User: The target is a universal stress protein from Carnobacteriaceae.

Target sequence: MRSDYKNILVPVDGSEQAEQSFKTAVEIAKRNNAKLHILYVLDTRNVSLSPEYQPVTTGMTDHVEKQFVQEMVKYATEAGVETQETITNGNPLTLIAEAFPKEYDIDLIIVGATGKGAITRALVGSVSQYVVKHAPCDVLVAR

Starting nanobody, numbered sequentially: DVQLQASGGGSVQAGGSLRLSCVASQNILSFDFMGWYRQVPGSQRERVALIYKDDPSYAGSVEGRFTISRDNAKNSIYLQMNNLKPEDSAVYYCRAKLGRSYWGQGTQVTVSS

Structure prediction before any mutation:
């Protein structure tokens, strides 16, 4: 294992694939004595474009996202990993692959790549494909 | 050497608005990104808003109330802060990244009840 990773990024979205990559990221951060950056992006491109489909109250949305991210932070902290959590609104593709890595000097991004059935035809998700192509640092695609 | 000059802070009552400005000493298109951060004494500096290429992003606590923008001709970014709340009180810093980070001097924002 390389011992020179210092800042590891793991994007999370509540899916099982993201949960698996998160657990892998915790192990790698532990072995590298690296800071684990947990990033949850609220995708403003996919928020309803129709007035009829306005988001539910921001308070309720904030609570669910905060609770989910806090569980991830607790898991990593109990494993002895220094963490920083970020919940932000924006474009997940450019944030995960480019902006956040540059902002926090991320030297490893860990993303999930799994799929079956209809999802299997896009074997690597759109975020994972974009990250692999555009990230300015090492990328690990976790199974 | 990059210099950033932030301005526009001040005191305002809750519900009010302020507009912060940050002027860079060089063409802002050369930066990886620019953004606004804030800090309350005794706490870590936190991200408020960032603009990367044409994509803004915001902390959840300010989304819908704050707007980051840029004017390339004036080498400036702005933070329009509407519906200000007491918890928005902080020293606000602008940041530009070009290899390393460059920070402006802070500008104090104080929101009273």
């Amino acid at each position: 294992m390389r011992s020179d990773y210092k800042n590891i990024l793991v994007p999370v979205d509540g899916s099982e694939q993201a949960e698996q990559s998160f657990k892998t990221a915790v192990e790698i951060a532990k072995r590298n004595n690296a800071k684990l950056h947990i990033l949850y992006v609220l995708d403003t491109r996919n928020v309803s474009l129709s007035p009829e489909y306005q988001p539910v109250t921001t308070g309720m949305t904030d609570h669910v996202e905060k609770q989910f991210v806090q569980e991830m932070v607790k898991y990593a902290t109990e494993a002895g990993v220094e963490t920083q959590e970020t919940i932000t609104n924006g474009n997940p593709l450019t944030l995960i692959a480019e902006a956040f890595p540059k902002e926090y000097d991320i030297d490893l991004i860990i993303v999930g790549a799994t799929g079956k059935g209809a999802i299997t035809r896009a074997l690597v998700g759109s975020v994972s494909q974009y990250v692999v192509k555009h990230a300015p640092c090492d990328v690990l695609v976790a199974r | 050497d990059v210099q950033l000059q932030a301005s526009g802070g001040g005191s305002v009552q809750a519900g009010g608005s302020l507009r912060l400005s940050c002027v860079a000493s060089q063409n802002i298109l050369s930066f990886d990104f620019m953004g606004w951060y804030r800090q309350v004494p005794g706490s870590q500096r936190e991200r408020v808003a960032l603009i990367y290429k044409d994509d803004p992003s915001y902390a959840g606590s300010v989304e819908g109330r704050f707007t980051i923008s840029r004017d390339n001709a004036k080498n400036s970014i702005y933070l329009q802060m509407n519906n200000l709340k007491p918890e928005d009180s902080a020293v606000y810093y602008c940041r530009a990244k070009l290899g390393r980070s460059y920070w402006g001097q802070g500008t104090q924002v104080t929101v009273s009840s």

Advisor: All structures and outcomes here are computed predictions, not measurements.

User: What does F33D do?

Advisor: It ranks far lower than the starting design. The binder's Phe33, in CDR1, rests against the target's Lys102 and Glu103, while the mutant has no reliable placement. Aspartate probably gives up nonpolar contact and brings a negative charge close to Glu103.

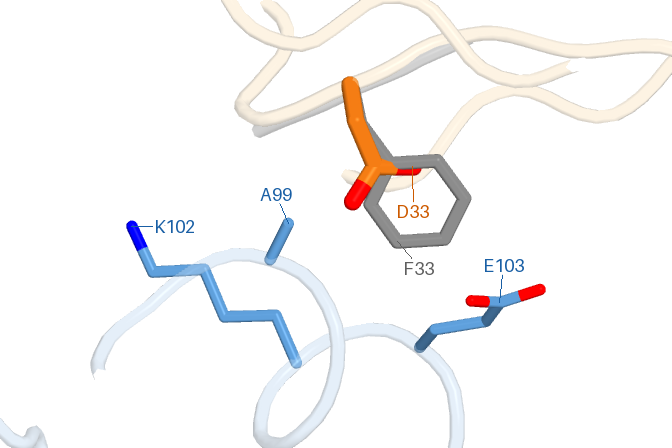
F33D overlaid on the parent's pose near Ala99, Lys102 and Glu103, with the old side chain gray, the new orange and target residues blue. Each close-up shows one of several predicted models, with close polar atoms joined by dashes; only those that persist from model to model count as bonds in the text.

User: And D32N/A59S?

Advisor: The modelled interface deteriorates sharply, leaving no dependable pose. In the parent, Asp32 contacts the target's Lys102, and Ala59 in CDR2 grazes target residues 87 to 89. Losing a negative charge beside lysine could matter, but the mutations aren't separated.

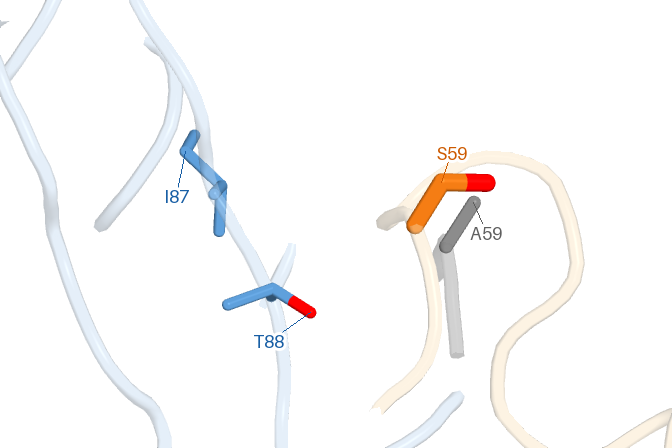
A59S beside the target's Ile87 and Thr88.

User: What about F31L/F33L?

Advisor: This design ranks higher and becomes the parent. Position 31 has no consistent target contact either way, and Leu33 keeps the contacts with Lys102 and Glu103. The binder's Arg95 takes over from Arg47 in pairing with Glu103, while Asp32's contact and Tyr52's hydrogen bond with Lys102 disappear. Leucine may fit more comfortably, though either mutation could be responsible.

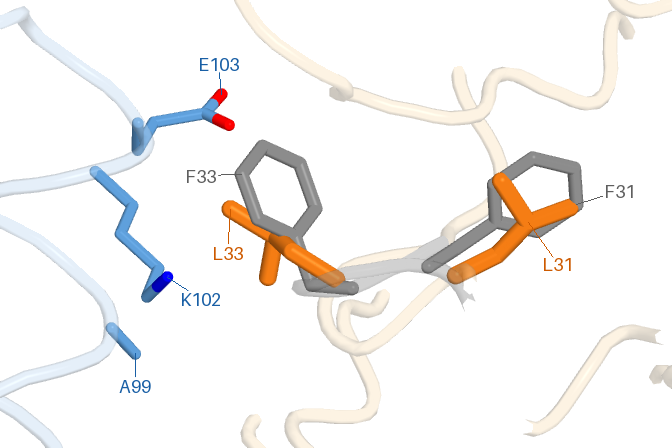
F31L/F33L with the target's Ala99, Lys102 and Glu103.

User: How does G99L fare?

Advisor: It ranks lower. The binder's Gly99, in CDR3, brushes the target's Asp105, whereas leucine makes no lasting contact. The loop may need glycine's flexibility.

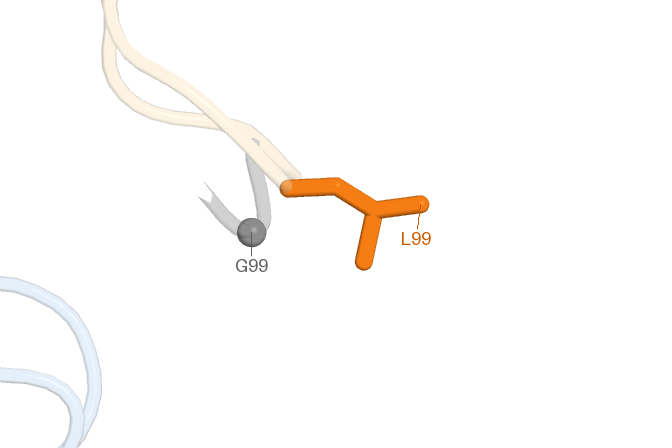
G99L, with no target residue near enough to draw.

User: What happens with P56V?

Advisor: Predicted affinity rises, and Val56 is carried forward. This CDR2 position only skims the target, at Gly90 before and at Asn89 and Leu95 after. Elsewhere, the binder's Arg47 trades its hydrogen bond to Thr88 for contact with Phe100, Tyr58 loses its backbone pairing with Asn89, and Asp32 and Tyr37 settle against Lys102 and Glu103, respectively. Replacing proline plausibly lets the binder sit better on the target's helix.

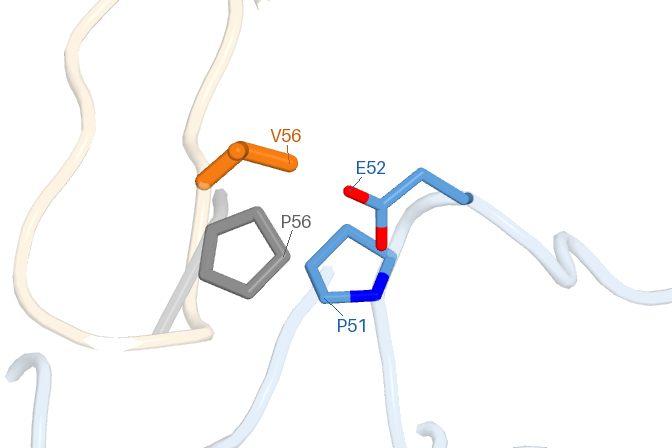
P56V with the target's Pro51 and Glu52.

User: And L33F/V56I?

Advisor: It ranks much worse. Phe33 touches the same target residues as leucine, and Ile56 grazes Gly90, but the binder shifts. Its Arg47 and Leu50 leave the target's Phe100, and Asp32 loses its salt bridge to Lys102. Added bulk at either position might be the cause.

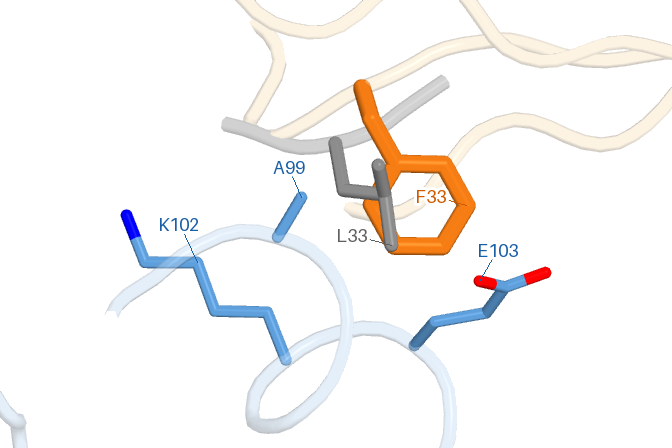
L33F beside the target's Ala99, Lys102 and Glu103.

User: What does D32Q/L33W give?

Advisor: Predicted affinity falls steeply, and no convincing pose emerges. Glutamine cannot reproduce Asp32's salt bridge with the target's Lys102, and tryptophan may crowd the spot leucine occupies. Either could be enough.

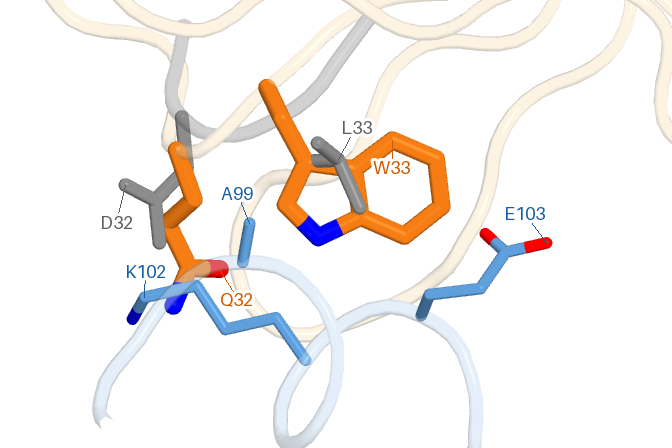
D32Q/L33W overlaid on the parent's pose near the target's Ala99, Lys102 and Glu103.

User: How about K97A?

Advisor: The design ranks far below the parent, with its placement uncertain. Lys97 in CDR3 forms a salt bridge with the target's Asp105, which alanine cannot make. As this is the only mutation, the pairing looks important.

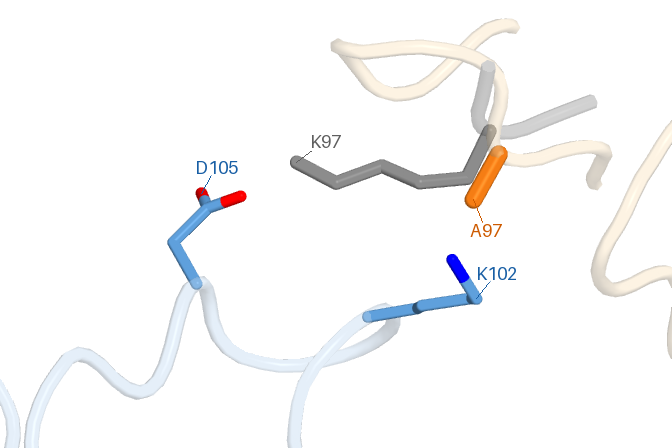
K97A near the target's Lys102 and Asp105.

User: And Y52I/V56I?

Advisor: It is predicted to bind much worse and has no credible pose. The parent's Tyr52, in CDR2, lies across the target's Glu98, Ala99 and Lys102 and hydrogen-bonds to Glu98. Isoleucine lacks both the ring and the hydroxyl, although Ile56 may contribute too.

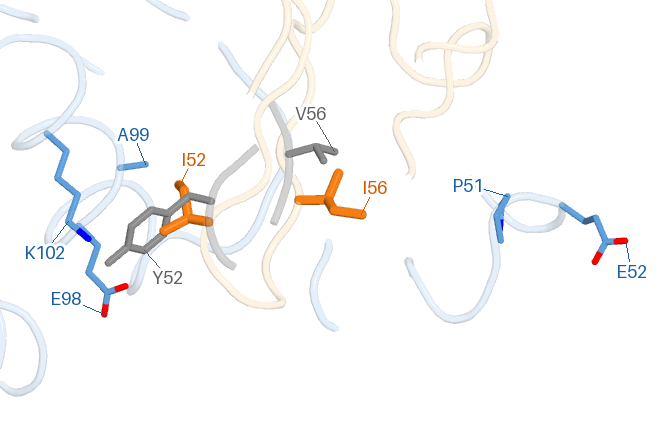
Y52I/V56I with the target's Pro51, Glu52, Glu98, Ala99 and Lys102.

User: What does K53R do?

Advisor: The ranking is essentially unchanged, and the parent keeps Lys53. Both side chains form a salt bridge from CDR2 to the target's Glu98, suggesting that either positive group serves.

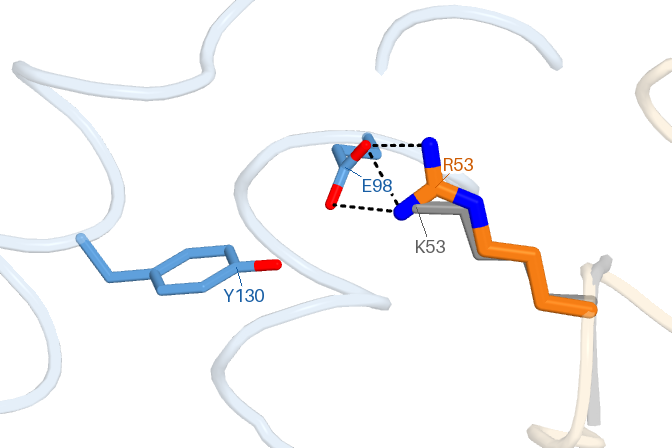
K53R with the target's Glu98 and Tyr130.

User: What about L33F/S57N?

Advisor: The modelled interface deteriorates greatly. The binder's Ser57 hydrogen-bonds to the target's Thr88 and touches Leu95 and Phe100, while asparagine retains only Leu95. Phe33 keeps leucine's partners, but the pose moves, separating Asp32 from Lys102 and Arg47 from Phe100. Both mutations add bulk, and neither is isolated.

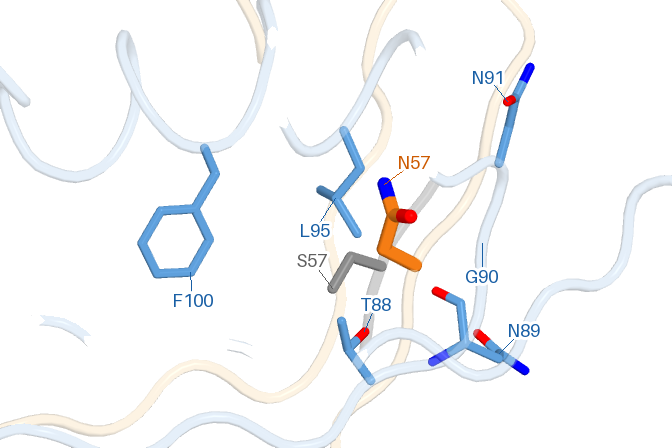
S57N among the target's Thr88, Asn89, Gly90, Asn91, Leu95 and Phe100.

User: And Y52V/D55S?

Advisor: It ranks far worse, without a trustworthy pose. Valine cannot supply Tyr52's broad contact or its hydrogen bond to the target's Glu98. The parent's Asp55 touches the target's Asn91 and hydrogen-bonds to Thr94, which the shorter serine may not reach.

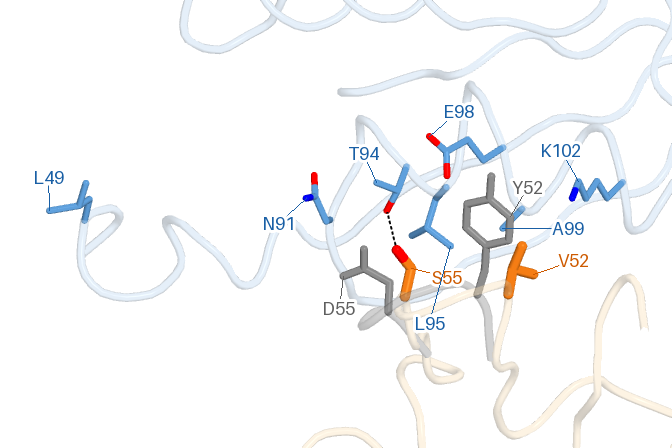
Y52V/D55S with target residues including Asn91, Thr94, Glu98, Ala99 and Lys102.

User: How does Y52W/D54S fare?

Advisor: Predicted affinity drops a long way. Trp52 still hydrogen-bonds to the target's Glu98, but lies against Thr94, Leu95 and Ala99 and leaves Lys102. The binder shifts, and its Leu50 loses Phe100 and Glu103. Position 54 has no stable target contact in either form, so suspicion falls on tryptophan.

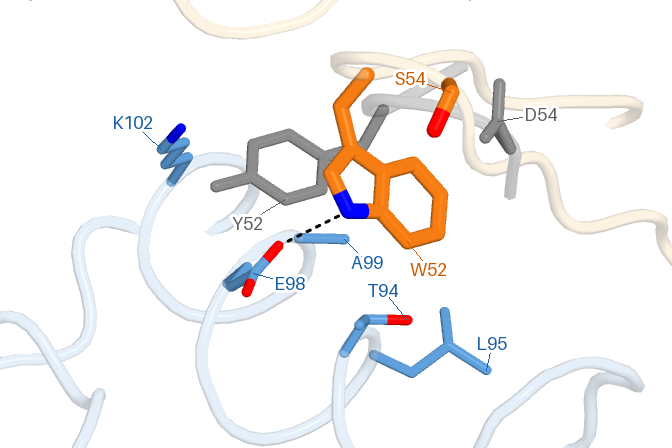
Y52W/D54S with the target's Thr94, Leu95, Glu98, Ala99 and Lys102.

User: What happens with L50T?

Advisor: This design ranks much lower. Leu50 in CDR2 nestles against the target's Phe100 and Glu103, whereas threonine only grazes Glu103. The binder's Arg47 also leaves Phe100, and Leu33 leaves Lys102. A shorter, more polar side chain probably underfills this patch.

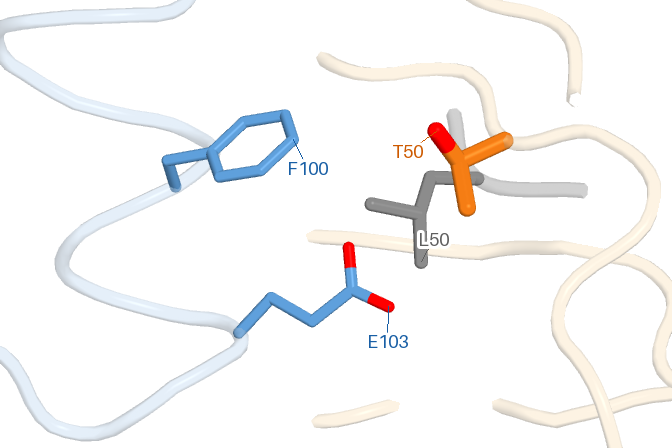
L50T beside the target's Phe100 and Glu103.

User: And Y52W alone?

Advisor: It is predicted to bind far worse, so tryptophan suffices without D54S. The ring again lies against the target's Thr94, Leu95 and Ala99, now without the hydrogen bond to Glu98. The pose shifts, breaking the binder's Asp32 salt bridge to Lys102 and its Arg47 contact with Phe100. The larger ring seems not to fit tyrosine's site.

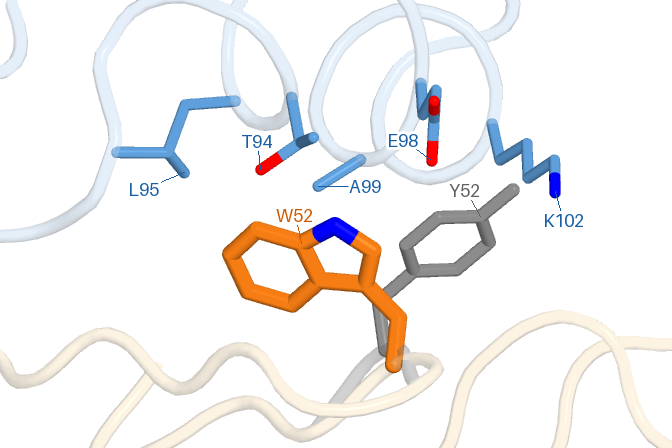
Y52W with the target's Thr94, Leu95, Glu98, Ala99 and Lys102.

User: What about Y52F/G99Y?

Advisor: It ranks lower, though less severely than the other designs altering Tyr52. Phe52 stays against the target's Glu98 and Ala99 but loses the hydrogen bond and the Lys102 contact. The binder's Tyr99 finds no steady partner. Since G99L also ranks lower, the missing hydroxyl cannot be assigned the whole loss.

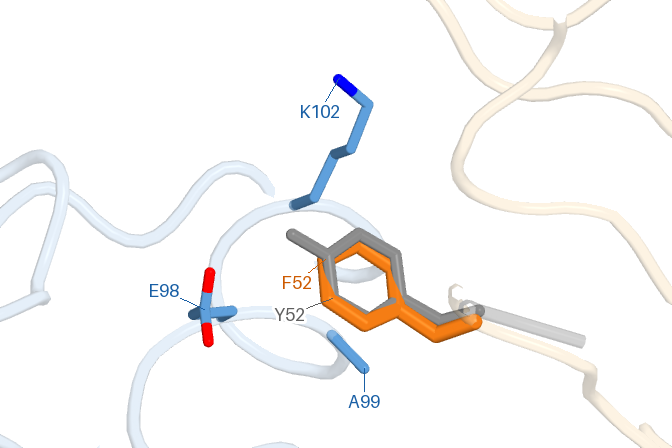
Y52F near the target's Glu98, Ala99 and Lys102.

User: And K53T/D54Q?

Advisor: Predicted affinity falls sharply, and the binder has no reliable placement. Threonine cannot make Lys53's salt bridge with the target's Glu98. That is the likelier cause, since Asp54 has no consistent target contact, but it isn't isolated.

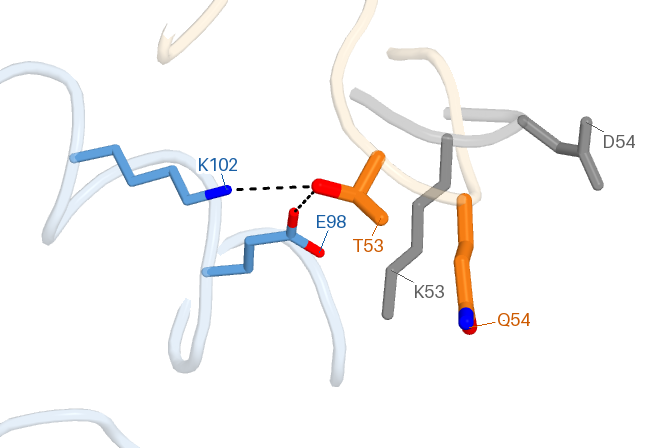
K53T/D54Q near the target's Glu98 and Lys102.

User: What does L33M do?

Advisor: It ranks far worse. Methionine keeps the contacts with the target's Lys102 and Glu103 and also reaches Ala99, but the binder's Asp32 loses Lys102 and Leu50 loses Glu103. The longer side chain may disturb its neighbours, outweighing new hydrogen bonds to the target's Thr88 and Asn89.

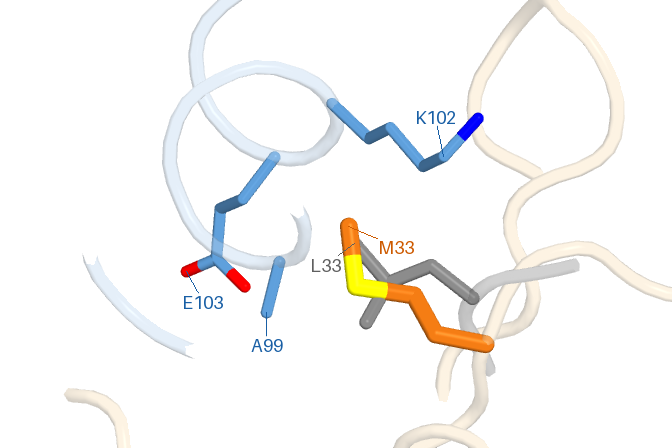
L33M with the target's Ala99, Lys102 and Glu103.

User: Which design is best overall?

Advisor: The one carrying F31L/F33L/P56V ranks far above the start and has a confidently modelled interface.

Its sequence is: DVQLQASGGGSVQAGGSLRLSCVASQNILSLDLMGWYRQVPGSQRERVALIYKDDVSYAGSVEGRFTISRDNAKNSIYLQMNNLKPEDSAVYYCRAKLGRSYWGQGTQVTVSS

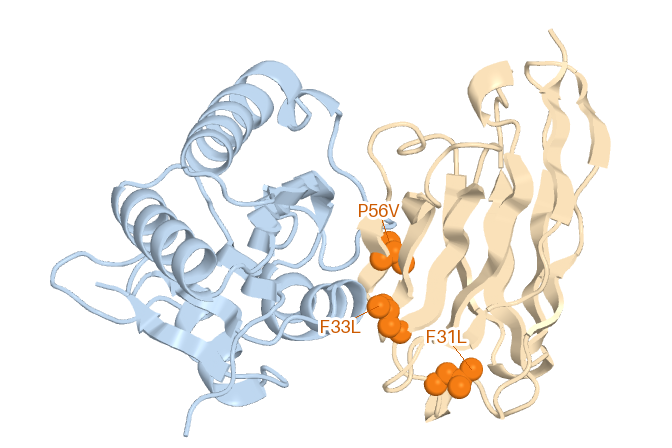
The final complex, with the target pale blue, the binder pale orange and side chains differing from the start as orange spheres.

User: What does this target want from a binder?

Advisor: The predictions favor a close fit along the target's helical stretch from Thr94 to Glu103, with matching charges around it. The binder's Asp32 pairs with Lys102, lysine or arginine at 53 with Glu98, Arg95 with Glu103, and Lys97 with Asp105. Among these, a single mutation shows the cost of losing the charge only for Lys97.

For shape, they favor leucine at 33 against Lys102 and Glu103, leucine at 50 against Phe100 and Glu103, and tyrosine at 52 across Glu98, Ala99 and Lys102. Valine is preferred to proline at 56, apparently indirectly, and glycine is best kept at 99. The binder's Asp55 and Ser57 add hydrogen bonds to Thr94 and Thr88.

They disfavor removing those charges, shrinking Leu50, enlarging Tyr52 or stripping its ring, and putting an acidic or longer side chain at 33. New hydrogen bonds are no guarantee of a better rank: several poorly ranked designs link the binder's Arg47 to the target's Thr88 while giving up contact with Phe100 or Lys102.